Side-chain replacements in an antibody Fv against a ParB/Sulfiredoxin domain protein

The target is a bacterial ParB/Sulfiredoxin domain-containing protein: MPVIDLAWHLDLPFWANGGKPFKVRPSAVAADRSRYPAQWERTMAADLRFALHARTRSTGQVVILDGIHRLLKASILGWPTVNVRLLTEADLDDIAIAAPR

The starting Fv, numbered sequentially along each chain, is: VH: QVQLVQSGAEVRKPGASTKVSCKASGYTFTKSLMHWVRQAPGQGLEWMGIINLLIKIITYAQKLQGRVTMTRDTSTSTVYMELSSLRSEDTAVYYCARGLYRYTIPGGLIDYWGQGTLVTVSS VL: QSVLTQPSSVSGTPGQRVTISCSGSSSNIGSFDVNWYQQLPGTAPKLLIYGNSNRPSGVPDRFSGSKSGTSASLAISGLQSEDEADYYCAASDESTVDVVFGGGTKLTVL

Here is the predicted structure of the unmutated complex.
């Protein structure tokens, strides 16, 4: 799947700072590894052999459920695509989370 | 006919900043990466960082973190590198260099280099 | 010093074959392709070899590259006086994602 179609996730404040959730954008971690050493280490340890897990919204937009560190690493490396596994409704039910609208 | 044309040579004092421009032509600017690489006199090549021009992901070399800023202007197909708190050891030729998105070649490929910009830092 | 190790200099006479070695580790050459750059005196570097062994258009076939394990080699056959330059190997690093360069090799044509 093209990285460009997923890259909007990298500008959202998904990651915690100081124990507080939703404070740090993945793009900020790429730009300042010394300020965010834990997230940088997680990104460098990401294994790009494993597919990201995502779902499709009713609009057709693909939303990442797991693998933001892999996406960031691939983006820094300049990979054009990443492997993505789209989870079904049955898969989502197995993790006991109803998909938001 | 890919071209990367850089701004002219500069002389700066220690503690000042410098901002080098790199204007790209002959290709789709946003379908590439831009590296910055510097070379001190008589020395080898030192990677400074990379900007993904489409998705705005920027990563700097750890040694330069906090002193270097890379920006882009898509309307002019231009990339900028600014280095602050200059020291005499920052005297170097600064290159912009195009990288390509390559699925089959992991790790980026640098295929075109700008002509270089000499920045001299002297008191 | 540089992450990738190259000899500081090599020399040859016109018509000879010379090789330039590049030694790295599992995190760089062992994981990613090697590219080679030629830098003529007073000029910017230019891409010479990419993807371990591929020549871009305009590079003579007397230039060849290879990789084995964590080492790479550039070979120049039929050496010419205009080949006198600095040569750099480069690869990305898996653990930092930085591009790492060799220290450079000065080729002298005697």
């Amino acid at each position: 799947m093209p990285v460009i179609d997923l890259a909007w996730h990298l500008d959202l404040p998904f990651w915690a700072n100081g124990g507080k959730p939703f404070k740090v954008r993945p793009s900020a971690v790429a730009a300042d590894r010394s300020r965010y050493p834990a997230q940088w280490e997680r990104t460098m340890a990401a294994d790009l052999r494993f597919a990201l897990h995502a779902r499709t919204r009713s609009t057709g937009q693909v939303v990442i459920l797991d693998g933001i560190h892999r996406l960031l690493k691939a983006s820094i490396l300049g990979w054009p695509t990443v492997n993505v596994r789209l989870l079904t409704e049955a898969d989502l039910d197995d993790i006991a989370i109803a998909a938001p609208r | 006919q890919v071209q990367l044309v850089q701004s002219g040579a500069e002389v700066r004092k220690p503690g000042a900043s410098t901002k080098v421009s790199c204007k790209a032509s002959g290709y789709t600017f946003t379908k590439s990466l831009m590296h910055w690489v510097r070379q001190a006199p008589g020395q080898g090549l030192e990677w400074m960082g990379i900007i993904n021009l489409l998705i705005k992901i920027i990563t700097y070399a750890q040694k330069l973190q906090g002193r270097v800023t890379m920006t882009r202007d898509t309307s002019t197909s231009t990339v900028y590198m600014e280095l602050s708190s200059l020291r005499s050891e920052d005297t170097a030729v600064y290159y912009c260099a195009r990288g390509l998105y390559r699925y089959t070649i992991p790790g980026g490929l640098i295929d075109y280099w700008g002509q270089g910009t000499l920045v001299t830092v002297s008191s | 010093q540089s992450v990738l190790t190259q000899p500081s200099s090599v020399s040859g006479t016109p018509g000879q074959r010379v090789t330039i070695s590049c030694s790295g580790s599992s995190s760089n050459i062992g994981s990613f392709d090697v590219n080679w750059y030629q830098q003529l005196p007073g000029t910017a570097p230019k891409l010479l070899i990419y993807g371990n062994s591929n020549r871009p258009s305009g590079v003579p076939d007397r230039f060849s590259g290879s990789k084995s394990g964590t080492s790479a080699s550039l070979a120049i056959s039929g050496l010419q006086s205009e080949d006198e330059a600095d040569y750099y190997c480069a690869a990305s690093d898996e653990s930092t994602v930085d591009v790492v360069f060799g220290g450079g090799t000065k080729l002298t044509v005697l």

All structures and effects described here are computed by a prediction model, not measured, and real binding may differ.

The first design makes heavy N52K in the starting Fv, the initial template, and is predicted to bind far more weakly. The CDR-H2 asparagine only grazes target S75, yet with lysine no reliable complex emerges. A long, charged side chain may be hard to accommodate here.

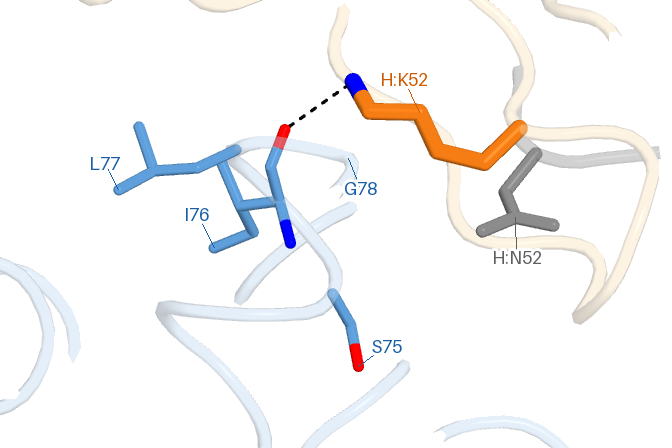
Heavy N52K, with the old side chain in gray, the new one in orange and target S75 to G78 in blue. Here and below, any dashes link polar atoms that lie close in one sampled model; some don't hold up in repeat predictions, and the text doesn't count them.

If heavy I55Y is introduced, binding is expected to weaken sharply. The CDR-H2 isoleucine rests against target V3, I4, A7 and S75, whereas the tyrosine variant cannot be placed with confidence. This largely nonpolar patch probably suits a compact aliphatic group better than a bulky ring.

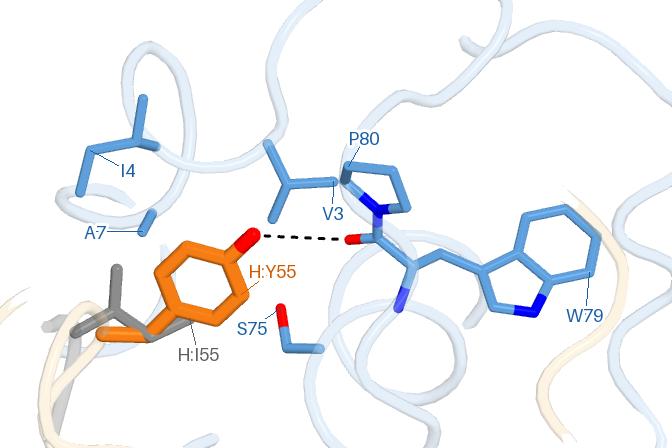
Heavy I55Y beside target V3, I4, A7 and S75.

Benchmarked against the template, the design with heavy N52L and Y103R and light S95K and V97W ranks lower for predicted binding. In the template, heavy Y103 of CDR-H3 lies on target P80 and T81, and light V97 of CDR-L3 nestles among target W40, M44, I76 and L77. Tryptophan could overfill the valine's site, but the new arrangement is uncertain and no replacement is isolated.

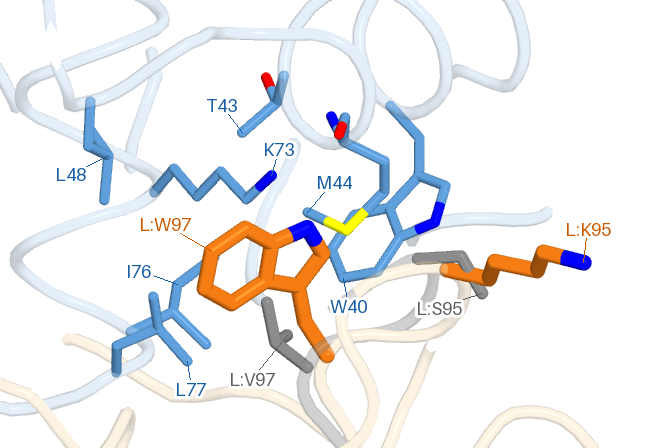
Light V97W and S95K, laid onto the template's pose, near target W40, M44, I76 and L77.

With heavy Y101R, the Fv is predicted to bind more strongly, and this design becomes the template. The CDR-H3 tyrosine lies against target G78, W79 and P80, while arginine instead forms a hydrogen bond to the G78 backbone. A flexible donor plausibly suits this target loop. Neighbouring contacts also adjust, with heavy I57 gaining target S75 and I76.

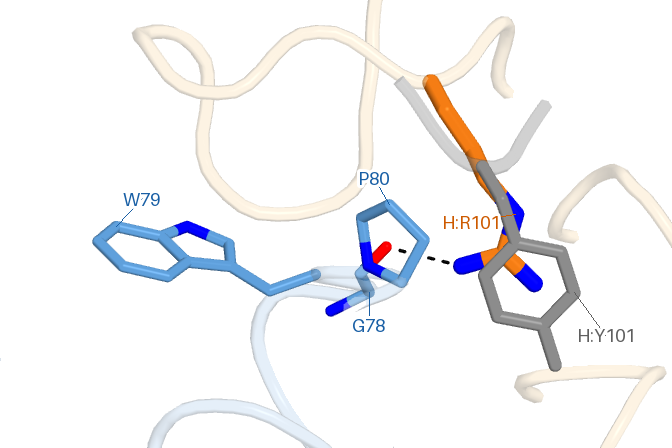
Heavy Y101R beside target G78, W79 and P80.

If heavy N52S is introduced, predicted binding falls steeply. In the current template the asparagine hydrogen-bonds to the backbone of target S75, and with serine no dependable binding mode is found. Since both shorter and longer residues fare badly, the site may need asparagine's particular size and polarity.

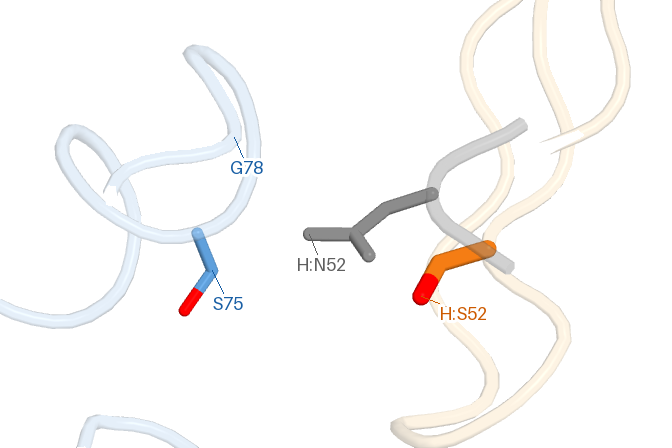
Heavy N52S beside target S75 and G78.

Set against the template, the design with heavy L54P, I57D and G107Y ranks far lower for modelled binding. Heavy L54 originally touches target I4, heavy I57 covers target L10, S27, S75 and I76, and heavy G107 shares a backbone hydrogen bond with target L77. The variant has no trustworthy structure, so a distorted CDR-H2, a buried charge and a crowded CDR-H3 all remain possible causes.

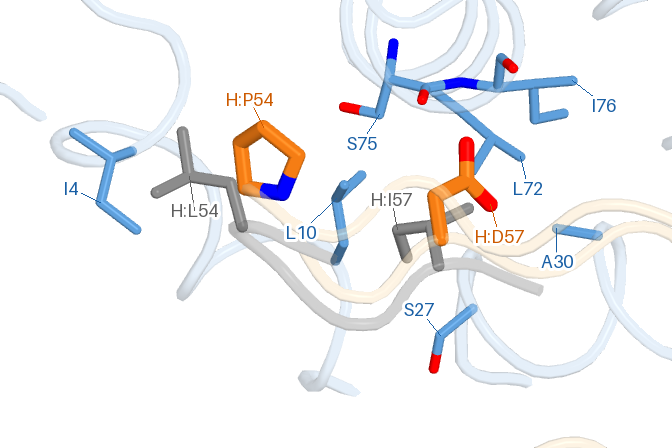
Heavy I57D and L54P, laid onto the template's pose, near target I4, L10, S27 and I76.

A design combining heavy N52K, T59V and Y103L with light S95G is predicted to bind much more weakly. Its position on the target is unresolved. Valine lacks the hydroxyl with which heavy T59 in CDR-H2 bonds to the backbone of target A30, although heavy N52K, already damaging alone, may be explanation enough.

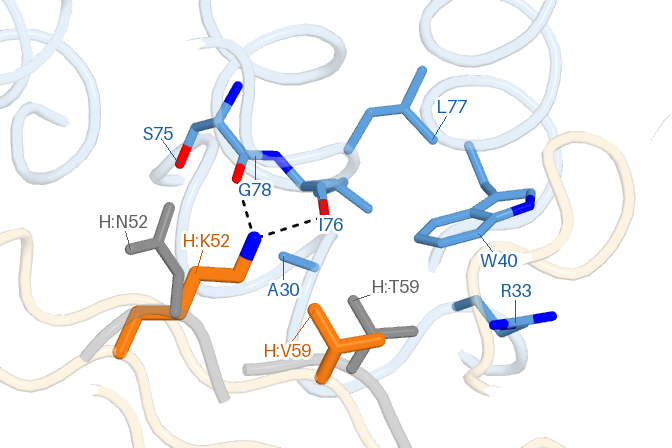
Heavy T59V and N52K near target A30, W40 and S75.

If heavy Y103W and light D98Q are introduced, binding is expected to weaken greatly. The tyrosine contacts target W79 and P80 and hydrogen-bonds to T81, while the CDR-L3 aspartate forms a salt bridge with target R33. No credible complex is obtained afterwards, and the larger ring, the lost charge or both could be responsible.

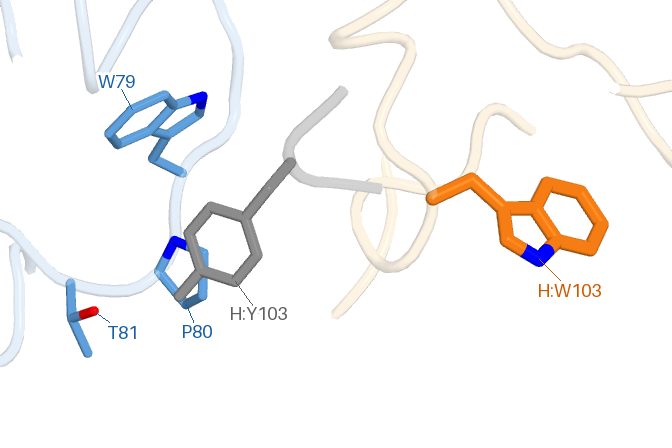
Heavy Y103W, laid onto the template's pose, beside target W79, P80 and T81.

Compared with the template, the design with heavy I57L, I105N and P106R ranks lower for predicted binding. The leucine gives up target L10 and reaches A30 and L72. In CDR-H3, the proline leans on target L77 and the isoleucine brushes it, but neither polar successor keeps a lasting contact. Uncovering this nonpolar residue may account for the decline.

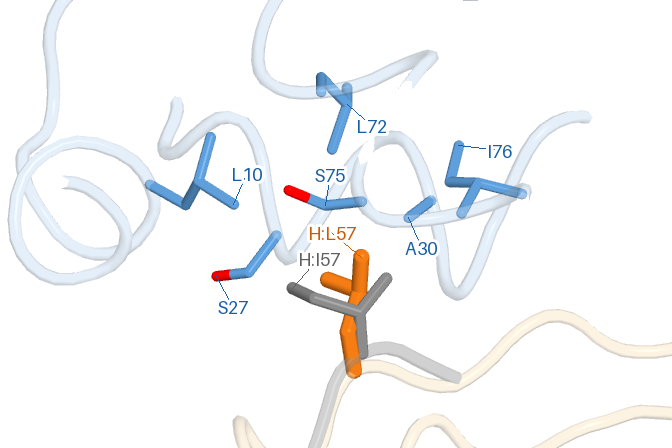
Heavy I57L among target L10, S27, A30 and L72.

With heavy L54E and G108I, the Fv is predicted to bind more strongly, and both replacements enter the template. Glutamate lies against target I4 as leucine did. In CDR-H3, isoleucine presses on target L77, which glycine scarcely reached. This added nonpolar contact is a plausible source of the gain, though the two replacements are not tested separately.

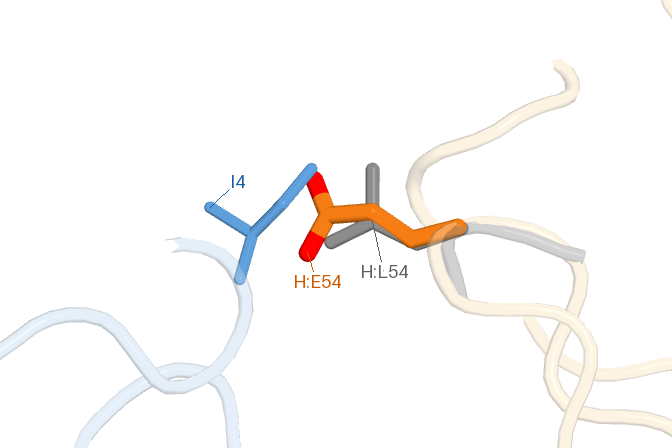
Heavy L54E beside target I4.

If heavy I57L and light S92T and V97T are introduced, predicted binding stays about the same, and the template is kept. The leucine again trades target L10 for A30 and L72, and light position 92 makes no steady contact either way. Light T97, similar in shape to valine, retains target M44 and L77 and adds K73. These conservative changes seem tolerated, or else offset one another.

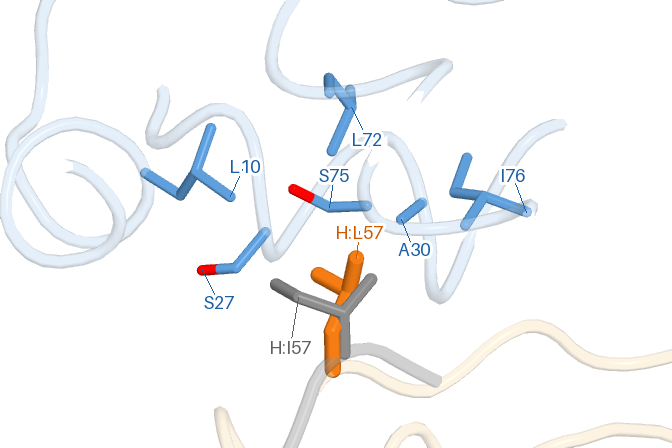
Heavy I57L with target L10, A30, L72 and I76.

A design carrying heavy L33N, R101Y and R102S with light D98G is predicted to bind far more weakly. Heavy position 33 in CDR-H1 loses target G78, and the light-chain salt bridge to target R33 disappears. The arginines' hydrogen bonds to target G78 and W79 go too, although the tyrosine bonds to the W79 backbone and touches V3 and P80. With CDR-H2 also loosening from target S75 and I76, the damage may be cumulative.

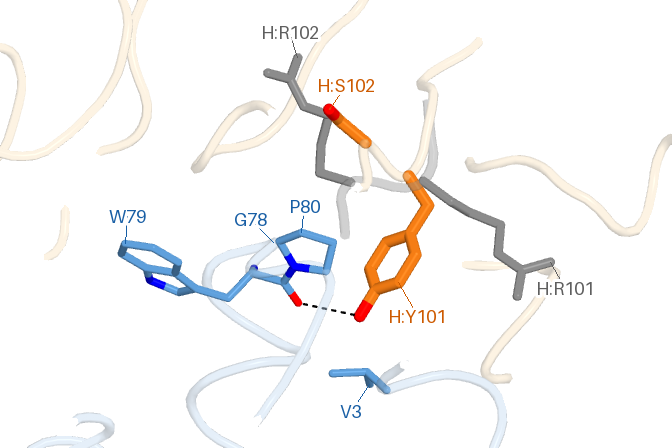
Heavy R101Y and R102S, with the template laid onto the new pose, near target V3, G78, W79 and P80.

Benchmarked against the template, the design with heavy R102H and Y103R and light V97T ranks higher for predicted binding and takes its place. Heavy position 102 loses its backbone bond to target W79, but heavy R103 lies along W79 and hydrogen-bonds to both backbone and side chain of target T81. Light T97 preserves the contacts with target M44 and L77. The new bonds may drive the gain, though no design isolates them.

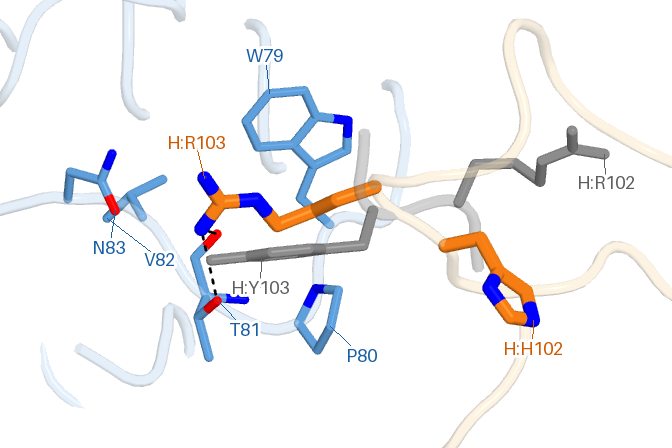
Heavy Y103R and R102H beside target W79, P80 and T81.

If heavy I55E, I57Y and R101V and light S95T are introduced, binding is expected to drop sharply. The two isoleucines cover a surface including target I4, A7, L10, L72 and I76, and the arginine rests on target G78 and P80. Charge and bulk probably suit the isoleucines' sites poorly, but the variant's placement is too uncertain to tell.

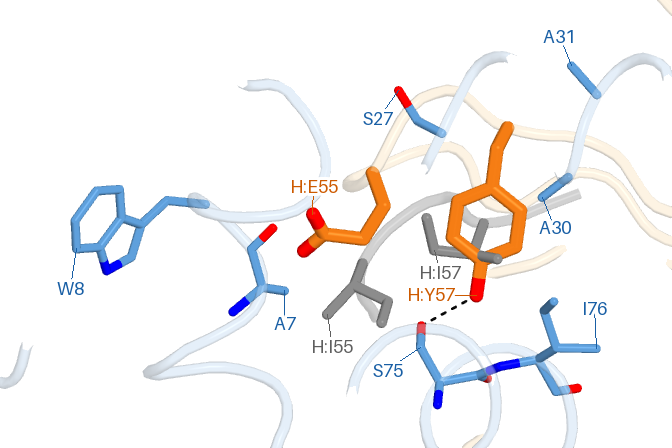
Heavy I57Y and I55E near target A7, S27, S75 and I76.

With heavy I57L and L100I, the Fv is predicted to bind much more weakly. Heavy position 57 loses target L10 and L72 while gaining A30, and heavy N52 and I55 let go of target S75. Heavy position 100 in CDR-H3 has no lasting contact before or after. Because heavy I57L also appears in a neutral design, the contacts do not fully explain so large a loss.

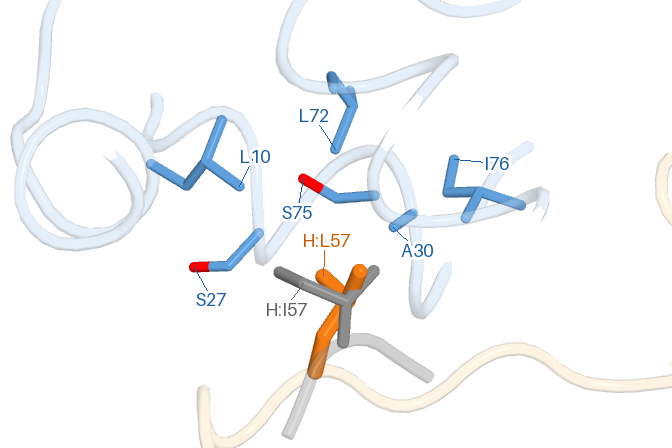
Heavy I57L among target L10, A30, L72 and S75.

Set against the template, the design with heavy L33A, H102R and I105V and light S92T ranks higher for predicted binding and is adopted. The alanine loses target G78, and the other new residues only skim the target. The Fv shifts, bringing heavy T59 against target A30 and I76 and heavy Q65 against target R33, while heavy N52 and I57 give up interactions with target S75. The gain may reflect this repositioning, as the replaced residues' own contacts do not explain it.

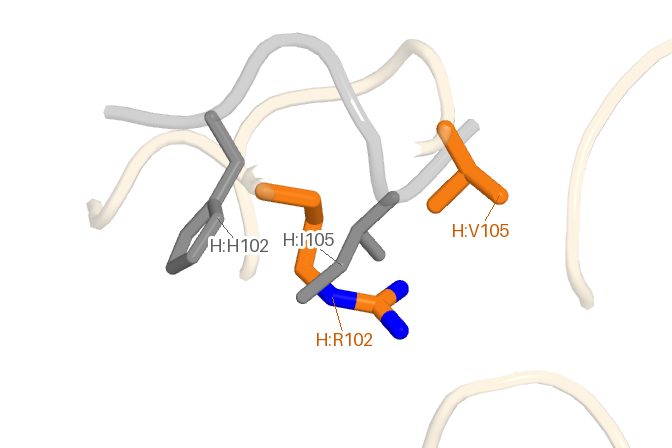
Heavy H102R and I105V, with the template laid onto the new pose and no target residue near enough to draw.

This design is the best overall and is predicted to bind far better than the start. It carries heavy L33A, L54E, Y101R, Y103R, I105V and G108I with light S92T and V97T: VH: QVQLVQSGAEVRKPGASTKVSCKASGYTFTKSAMHWVRQAPGQGLEWMGIINLEIKIITYAQKLQGRVTMTRDTSTSTVYMELSSLRSEDTAVYYCARGLRRRTVPGILIDYWGQGTLVTVSS VL: QSVLTQPSSVSGTPGQRVTISCSGSSSNIGSFDVNWYQQLPGTAPKLLIYGNSNRPSGVPDRFSGSKSGTSASLAISGLQSEDEADYYCAATDESTTDVVFGGGTKLTVL

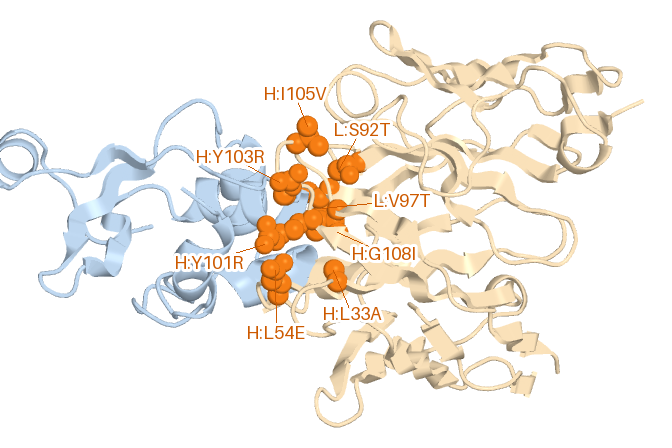
The final complex, with the target pale blue, the Fv pale orange and side chains that differ from the start as orange spheres.

The predictions favor compact side chains against the target's helices: isoleucine at heavy 55 and 57 for target I4, A7 and L10, threonine at heavy 59 for target A30 and I76, and valine or threonine at light 97 for target M44 and L77. Hydrogen bonds involving backbone atoms hold target A31 and R33, light E94 pairs with target K73, and heavy P106, G107 and I108 cover target L77 to W79. Arginine is favored at heavy 101 and, in one combination, at heavy 103, although neither is a main contact in the final pose.

The predictions disfavor replacing heavy N52 or placing tyrosine at heavy 55. Less certainly, since the evidence comes from combined replacements, they also disfavor charge at heavy 55, charge or a ring at heavy 57, bulk at heavy 107 or light 97, and loss of the acid at light 98.